# Reading a minibinder's interface with ribosome-binding factor A

The starting design is a 68-residue helical minibinder that rests its second and third helices against ribosome-binding factor A from Deferribacterales. Nothing here is measured: every structure and outcome is a prediction.

Target sequence: MRDRRVGELLRSEIMDVIIKEVNDPKIKDVVLTKIDVTKDLSIAKVYFSTYNKSAKEGIERGLNRSAGFIRHCILKGLRLKKVPTLRFIYDDSGDYGQKIDGLLKDITSE

Starting design: NDYDNAKVDLNDPKFKKAMAILKREYRKYRKKLSLKDVIRILFRYGIKAGLTPDQALKLIKKVILEGQ

Modelled complex:
Amino acid sequence: MRDRRVGELLRSEIMDVIIKEVNDPKIKDVVLTKIDVTKDLSIAKVYFSTYNKSAKEGIERGLNRSAGFIRHCILKGLRLKKVPTLRFIYDDSGDYGQKIDGLLKDITSE
Amino acid sequence: NDYDNAKVDLNDPKFKKAMAILKREYRKYRKKLSLKDVIRILFRYGIKAGLTPDQALKLIKKVILEGQ
């Protein structure tokens, strides 16, 4: 309940930082699909998907190297009083790339 | 298409705000990037706005088809 509202806000803030502040082209294509936050707000498992599945392991490492920077940006923005340590995990249940390709075909075949 | 079945209420402020953002970003990028890259960018903005993946795809489709 509280975890879900904090998780939704945190997912939005993390995505905003990635879009606006992270200049690594490999991680600009990521989408945050799910976030699991501990009750004490100490750790957030941030699940991501990417269109570029072949680079998923490099993207995961890049996101985790950037985790401290991303957390700092959120704290500096004063969006939350406490921001958990971020741990990015590839979400292999998502088919983000195929979903986007499907939409592209849907639009262009009409 | 699973996203066509996504529940979206355009009277809800969350969906109104998301729709406005997607329209703005579509107009910004539509002549600068491939349609695929535009969809990728809009999808990220939809997720940032709190949409599920299927909700984002449904609204992106609407934005692109209306913006032609």

The binder's Leu35, Ile39, Phe43, Leu57, Ile60 and Ile64 cover a largely hydrophobic helical face of the target, running from Tyr96 to Ile107. Binder helix 2 also reaches the target's Asp16, Ile19, Tyr51 and the stretch from Lys28 to Val31, while the binder's N-terminal loop lies beside target Asp106. Each step starts from the best design so far.

## The rim and the hydrophobic face

Step 1. Binder Asn1 hydrogen-bonds to target Asp106, and binder Lys48 pairs with target Asp16 while touching Ile19. What do N1G and K48R do?

Prediction: Computed binding hardly moves, and the starting design stays. Gly1 bonds to target Asp106 through its backbone, while Arg48 keeps the contact with target Ile19 but loses the salt bridge, which suggests that this bridge is dispensable.

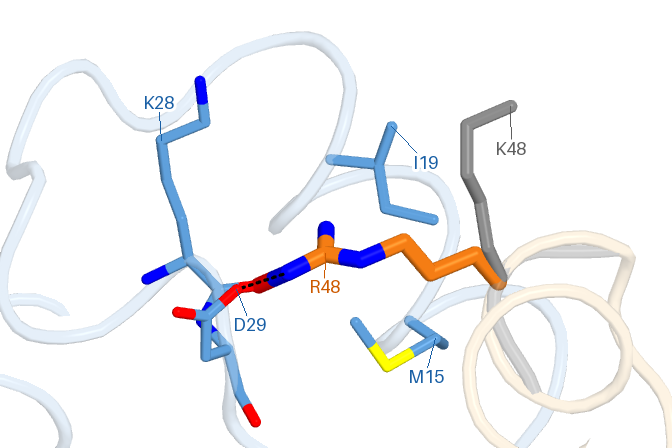
K48R near target Met15, Ile19, Lys28 and Asp29 (blue), with the old side chain gray, the new one orange and the old binder overlaid on the new pose. Only one of the repeated predictions is pictured each time, with dashes for its possible hydrogen bonds; the discussion ignores those that don't recur across predictions.

Step 2. Pro53, in binder helix 3, has no lasting contact with the target. How does P53M fare?

Prediction: It ranks far better and is carried forward. Met53 settles against target Thr33, Tyr96 and Lys99, and binder Ile47 and the Leu51 backbone now reach target Arg11. The long, flexible, nonpolar side chain probably fills space that proline leaves empty.

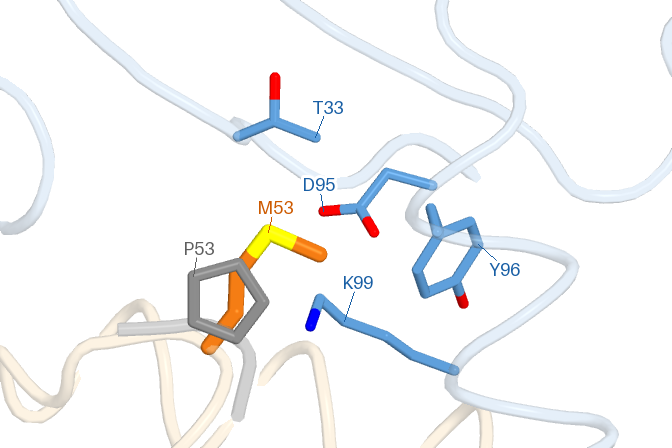
P53M with target Thr33, Asp95, Tyr96 and Lys99.

Step 3. Binder Ile39 lies against target Ile100, Leu103 and Leu104. What happens with its isomer, in I39L?

Prediction: Computed binding goes down, so isoleucine stays. Leu39 still meets target Leu103 and Leu104 but misses Ile100. With hydrophobicity nearly unchanged, the position of the branch seems to decide the fit.

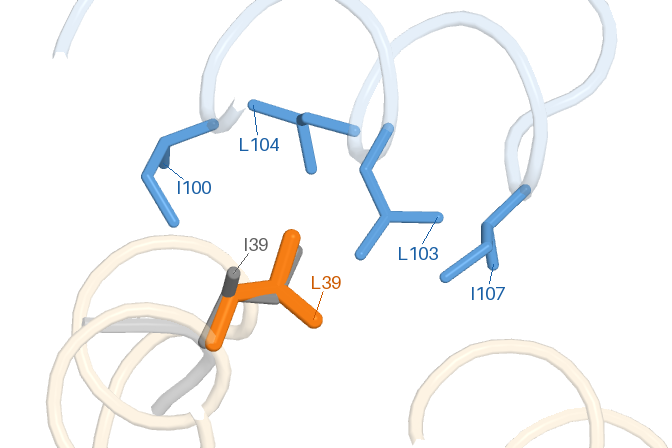
I39L with target Ile100, Leu103, Leu104 and Ile107.

## Charged contacts along helices 2 and 3

Step 4. Binder Arg44 bonds to the target's Lys28 backbone and pairs with Asp29, while binder Asn1 and Lys48 engage target Asp106 and Asp16. What comes of N1R, R44F and K48L?

Prediction: The variant ranks worse and is dropped. Arg1 gains a salt bridge to target Asp106, but Phe44 only rests on target Met15 and Leu32, and Leu48 on target Ser12. Lost polar bonds along helix 2 may be the cost, though no substitution is isolated.

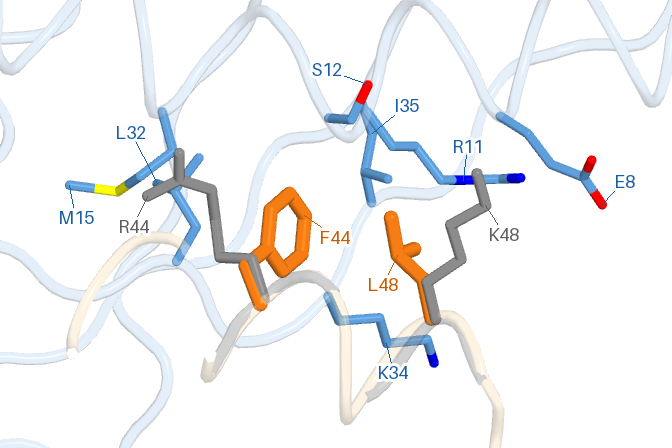
R44F and K48L near target Arg11, Ser12, Met15 and Leu32, with the old binder overlaid on the new pose.

Step 5. Binder Met53 sits on target Thr33, Tyr96 and Lys99; binder Asn1 bonds to target Asp106, and binder Arg27 is outside the interface. Where do N1Q, R27K and M53E lead?

Prediction: To a large predicted loss, and none is kept. Glu53 pairs with target Lys99 but leaves Thr33 and Tyr96 and lies near the negative Asp95. Gln1 also loses the hydrogen bond. Position 53 is the likeliest cause, but this step cannot establish that.

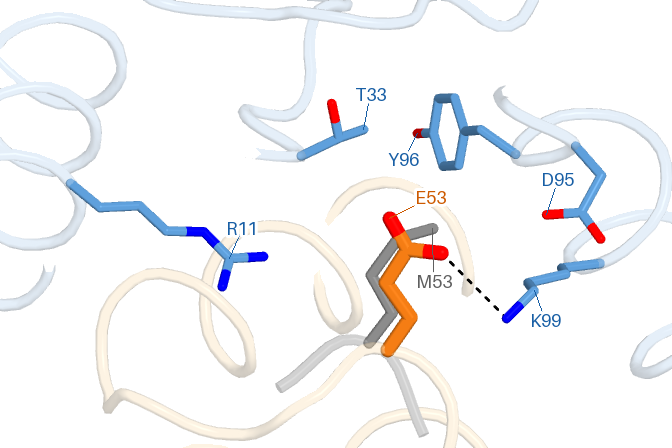
M53E with target Arg11, Thr33, Asp95, Tyr96 and Lys99.

Step 6. Binder Lys48 contacts target Ser12, Met15, Asp16 and Ile19, and binder Ala49 just grazes that serine. What about K48D with A49Q?

Prediction: This is expected to be a much weaker binder and is set aside. Asp48 only brushes target Met15 and Ile19, and Gln49 finds no stable partner. A negative charge near target Asp16 plausibly replaces attraction with repulsion.

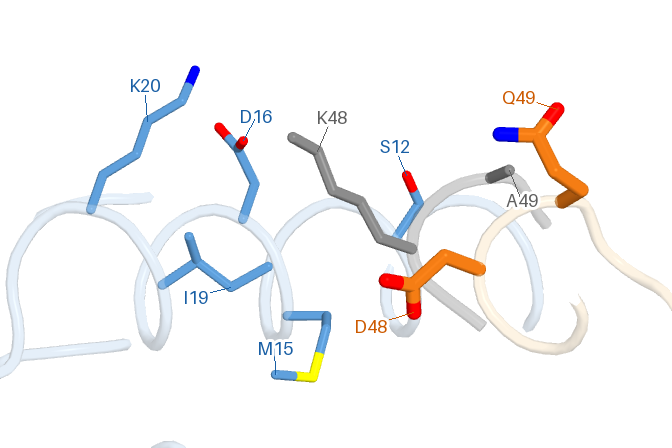
K48D and A49Q with target Ser12, Met15, Asp16, Ile19 and Lys20.

## Along the target's C-terminal helix

Step 7. Binder Ile39 nestles among target Ile100, Leu103 and Leu104, and binder Asp54 pairs with target Lys99. How do I39K and D54A affect the design?

Prediction: It ranks far worse, and both are discarded. The binder cannot be placed reliably, so its contacts are unknown. Burying a charge among hydrophobic residues is probably costly, and removing the salt bridge may add to that.

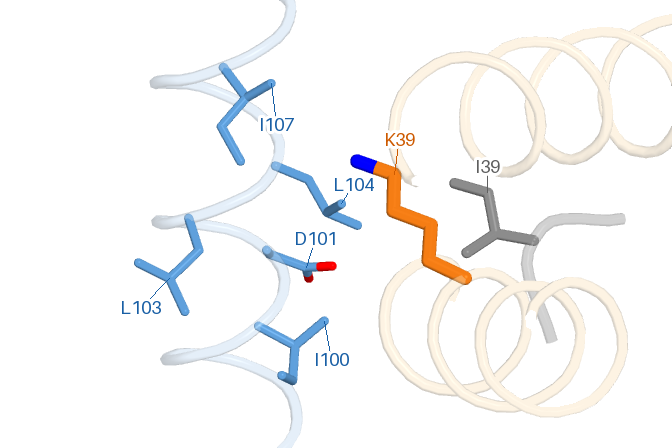
I39K with target Ile100, Asp101, Leu103, Leu104 and Ile107.

Step 8. Binder Phe43 lies against target Val31, Tyr96 and Ile100, and binder Ile64 against target Ile107. What follows from F43H and I64V?

Prediction: Computed binding goes down sharply, and the pair is dropped. Val64 still reaches target Ile107, but His43 only skims target Val31 and Tyr96, and the binder shifts, losing polar bonds elsewhere. In this setting, the smaller, more polar ring appears to seat poorly.

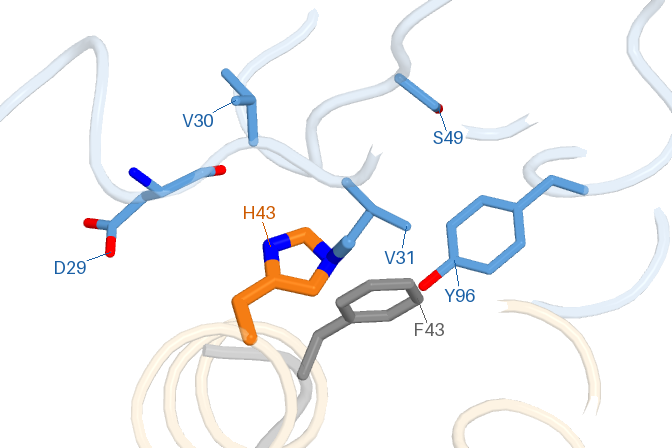
F43H near target Asp29, Val31 and Tyr96, with the old binder overlaid on the new pose.

Step 9. Binder Arg40 touches target Tyr51 and pairs with Asp29; binder Lys48 pairs with target Asp16, and binder Ile64 covers target Ile107. What do R40H, K48L and I64K bring?

Prediction: Together they are predicted to be very harmful and are not kept. No trustworthy arrangement emerges to explain why. Removing salt bridges and placing a charge beside target Ile107 could both contribute.

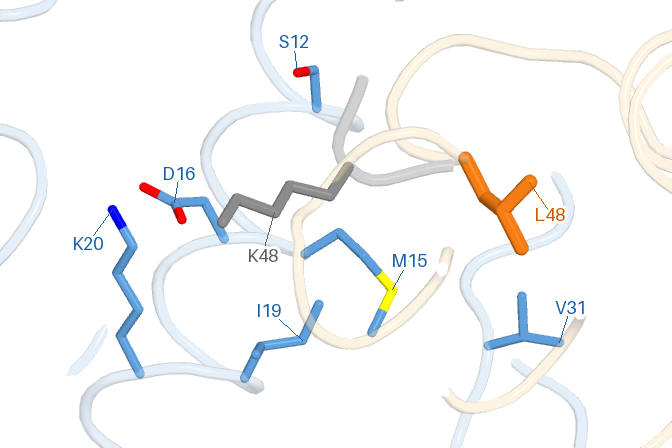
K48L near target Ser12, Met15, Asp16 and Ile19, with the variant overlaid on the earlier design's pose.

Step 10. Binder Arg40 still meets target Asp29 and Tyr51, and binder Asn1 bonds to target Asp106. How do N1S and R40M compare?

Prediction: The pair ranks better and joins Met53 in the best design so far. Ser1 preserves the hydrogen bond, and Met40 lies on target Tyr51 and Ile100. Binder Arg44 loses its salt bridge to target Asp29 but gains contact with Ile19 and Lys28 and a bond to the Val30 backbone. Closer packing may outweigh the lost charge pairs, although neither substitution is tested alone.

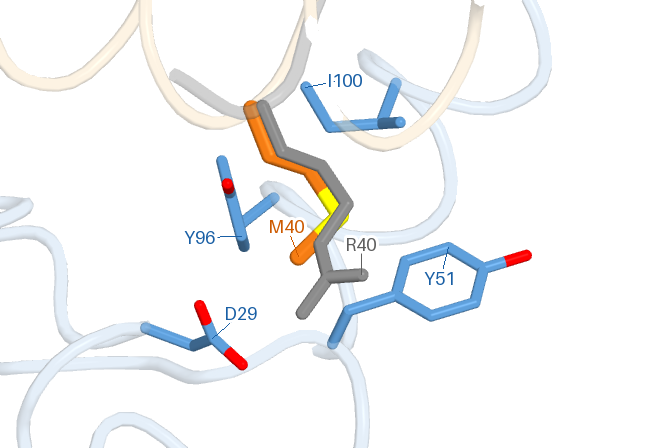
R40M with target Asp29, Tyr51, Tyr96 and Ile100.

## Around the target's Arg11 and Thr33

Step 11. Binder Met53 still rests on target Thr33, Tyr96 and Lys99. What does M53E do by itself?

Prediction: It brings a large predicted loss, so methionine stays. Glu53 forms salt bridges with target Arg11 and Lys99, yet gives up methionine's packing and approaches target Asp95. The binder's Leu51 backbone also lets go of target Arg11. Charge pairs apparently cannot repay what is lost here.

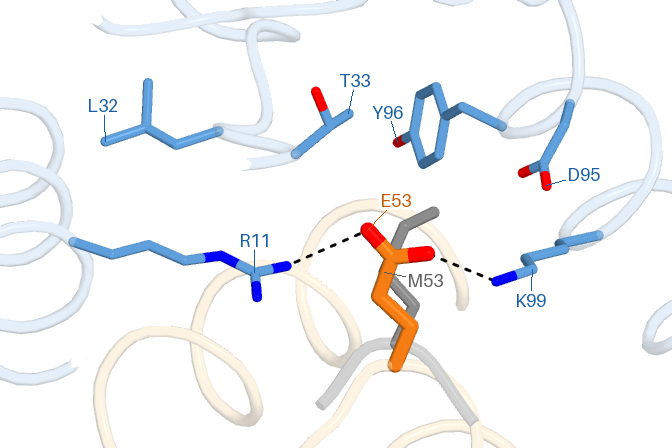
M53E with target Arg11, Leu32, Thr33, Asp95, Tyr96 and Lys99.

Step 12. Binder Asp54 pairs with target Lys99, which binder Met53 also touches. What if M53E comes with D54N?

Prediction: The variant ranks far worse and is dropped. Glu53 again pairs with target Arg11 and Lys99, while Asn54 disengages. The close approach to target Asp95 is absent this time, so lost packing is a more consistent explanation than repulsion.

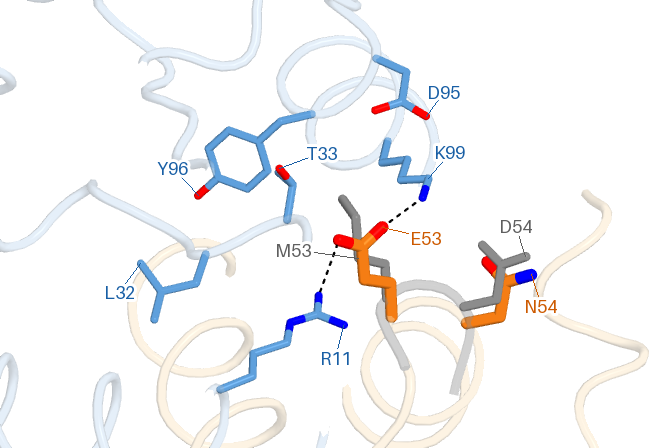
M53E and D54N with target Arg11, Thr33, Asp95, Tyr96 and Lys99.

Step 13. Binder Ile47 leans on target Arg11, Met15 and Val31. How does I47D turn out?

Prediction: It is predicted to be very harmful, and isoleucine remains. Asp47 pairs with target Arg11, touches Met15 and Leu32, and bonds to the Leu32 backbone. These contacts look attractive, but stripping water from a carboxylate probably costs more than they return.

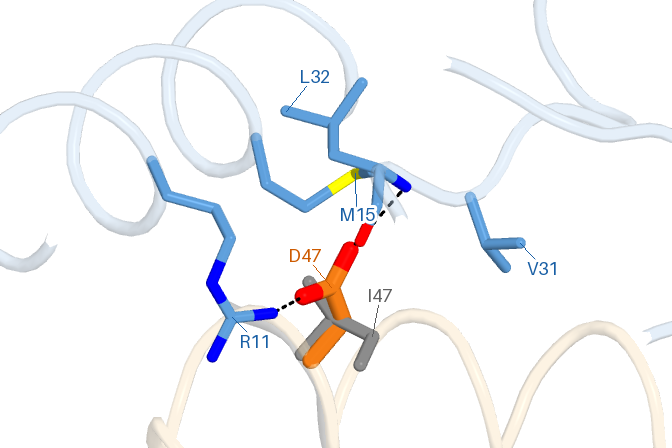
I47D with target Arg11, Met15, Val31 and Leu32.

## From the target's Met15 to Val31

Step 14. Binder Phe43 meets target Val31, Tyr96 and Ile100; binder Lys48 pairs with target Asp16, and binder Ile64 touches target Ile107. What results from F43H, K48A and I64V?

Prediction: The set is predicted to be harmless but offers no gain, so it is not adopted. His43 now rests on target Val31 and hydrogen-bonds to Tyr96, Ala48 touches target Met15 and Asp16, and Val64 keeps its contact. The contrast with step 8 could reflect K48A, the Ser1 and Met40 background, or both.

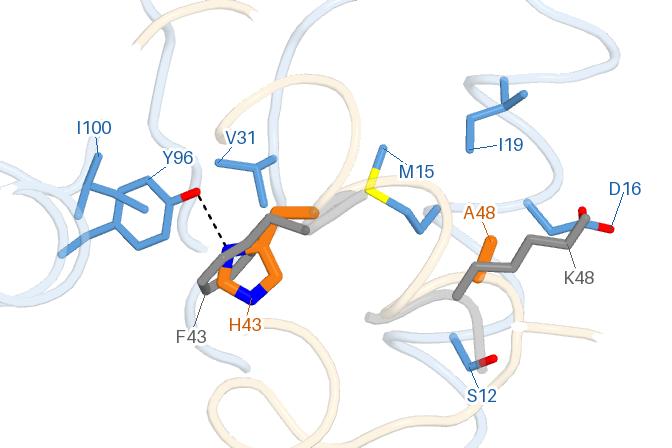
K48A and F43H with target Met15, Asp16, Val31, Tyr96 and Ile100.

Step 15. Binder Lys48 pairs with target Asp16 but also lies near the target's positive Lys20, while binder Met19 and Lys62 make no lasting contact. What do M19R, K48A and K62M do?

Prediction: Computed binding goes up, and all three are carried forward. Only Ala48 touches the target, at Met15 and Asp16. A small neutral residue may fit comfortably while avoiding target Lys20, but the other substitutions could act indirectly, so the credit stays shared.

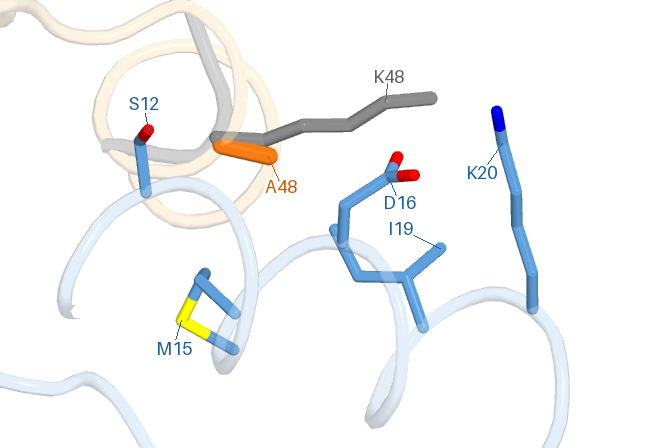
K48A with target Ser12, Met15, Asp16, Ile19 and Lys20.

Step 16. Binder Met40 covers target Tyr51 and Ile100. Binder Arg44 now spans target Met15, Ile19 and Lys28 through Val31, bonding to the backbones of Lys28 and Val30. What is the effect of M40E and R44V?

Prediction: The design ranks far worse and is set aside. Glu40 keeps methionine's partners, but Val44 only grazes target Lys28, Asp29 and Tyr51, and the binder shifts. Either the new charge or the shortened side chain could be responsible.

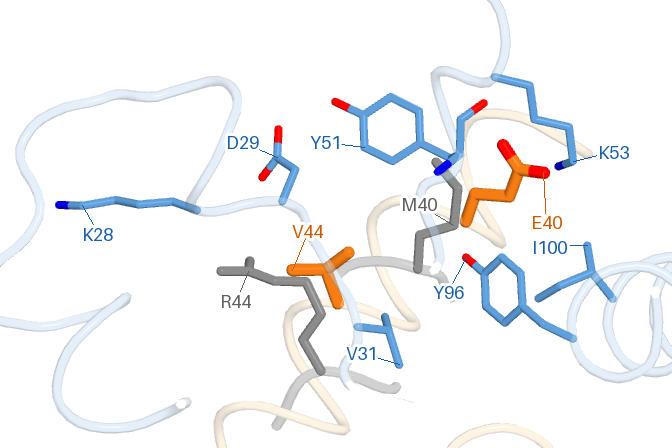
R44V and M40E with target Lys28, Asp29, Val31, Tyr51 and Ile100.

Step 17. With binder Arg44 bonded to the target's Lys28 and Val30 backbones, what does R44V do alone?

Prediction: A much weaker binder is expected, so arginine stays. Val44 touches target Met15 and Ile19, but its side chain cannot make those hydrogen bonds. This substitution suffices for a large predicted loss, probably because the site needs both reach and hydrogen-bond donors; Phe44 in step 4 also lacks the donors.

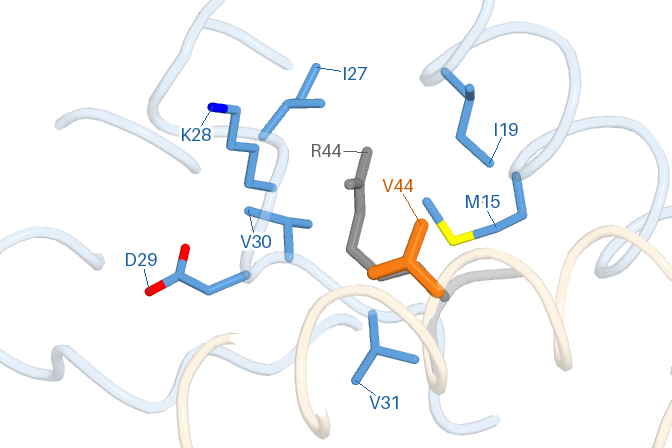
R44V with target Met15, Ile19, Lys28, Asp29, Val30 and Val31.

## The whole interface

The best design overall comes from step 15. It carries N1S, M19R, R40M, K48A, P53M and K62M, ranks far better than the start, and has a confidently modelled interface.

Final design: SDYDNAKVDLNDPKFKKARAILKREYRKYRKKLSLKDVIMILFRYGIAAGLTMDQALKLIKMVILEGQ

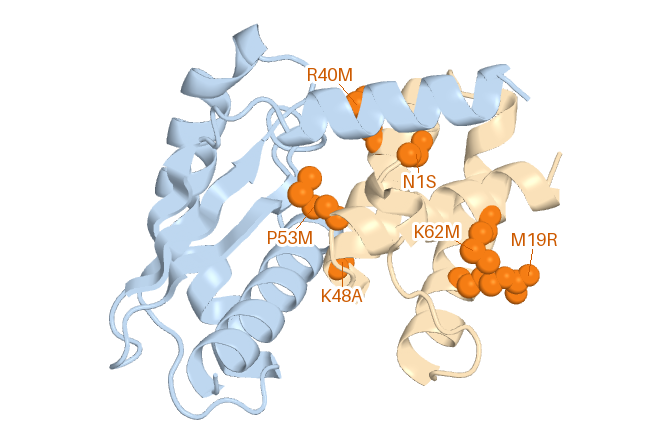
The final complex, with the target pale blue, the binder pale orange and side chains that differ from the start as orange spheres.

What, then, does this target want? The predictions favor well-fitted nonpolar side chains: methionine at binder position 53 against target Thr33, Tyr96 and Lys99, isoleucine at 39 against target Ile100, Leu103 and Leu104, and isoleucine at 47 beside target Arg11 and Met15. They also favor arginine at 44, which reaches the target's loop backbone.

Less certainly, since the evidence comes from combined substitutions, they favor methionine at binder position 40 and alanine at 48. Phenylalanine is the safer choice at 43, where histidine is tolerated in one setting but not another, and position 1 accepts glycine or serine.

They argue against acids at binder positions 47 and 53, valine at 44, leucine at 39, and probably lysine at 39 or aspartate at 48. In these models, a new salt bridge is a poor trade for snug nonpolar packing.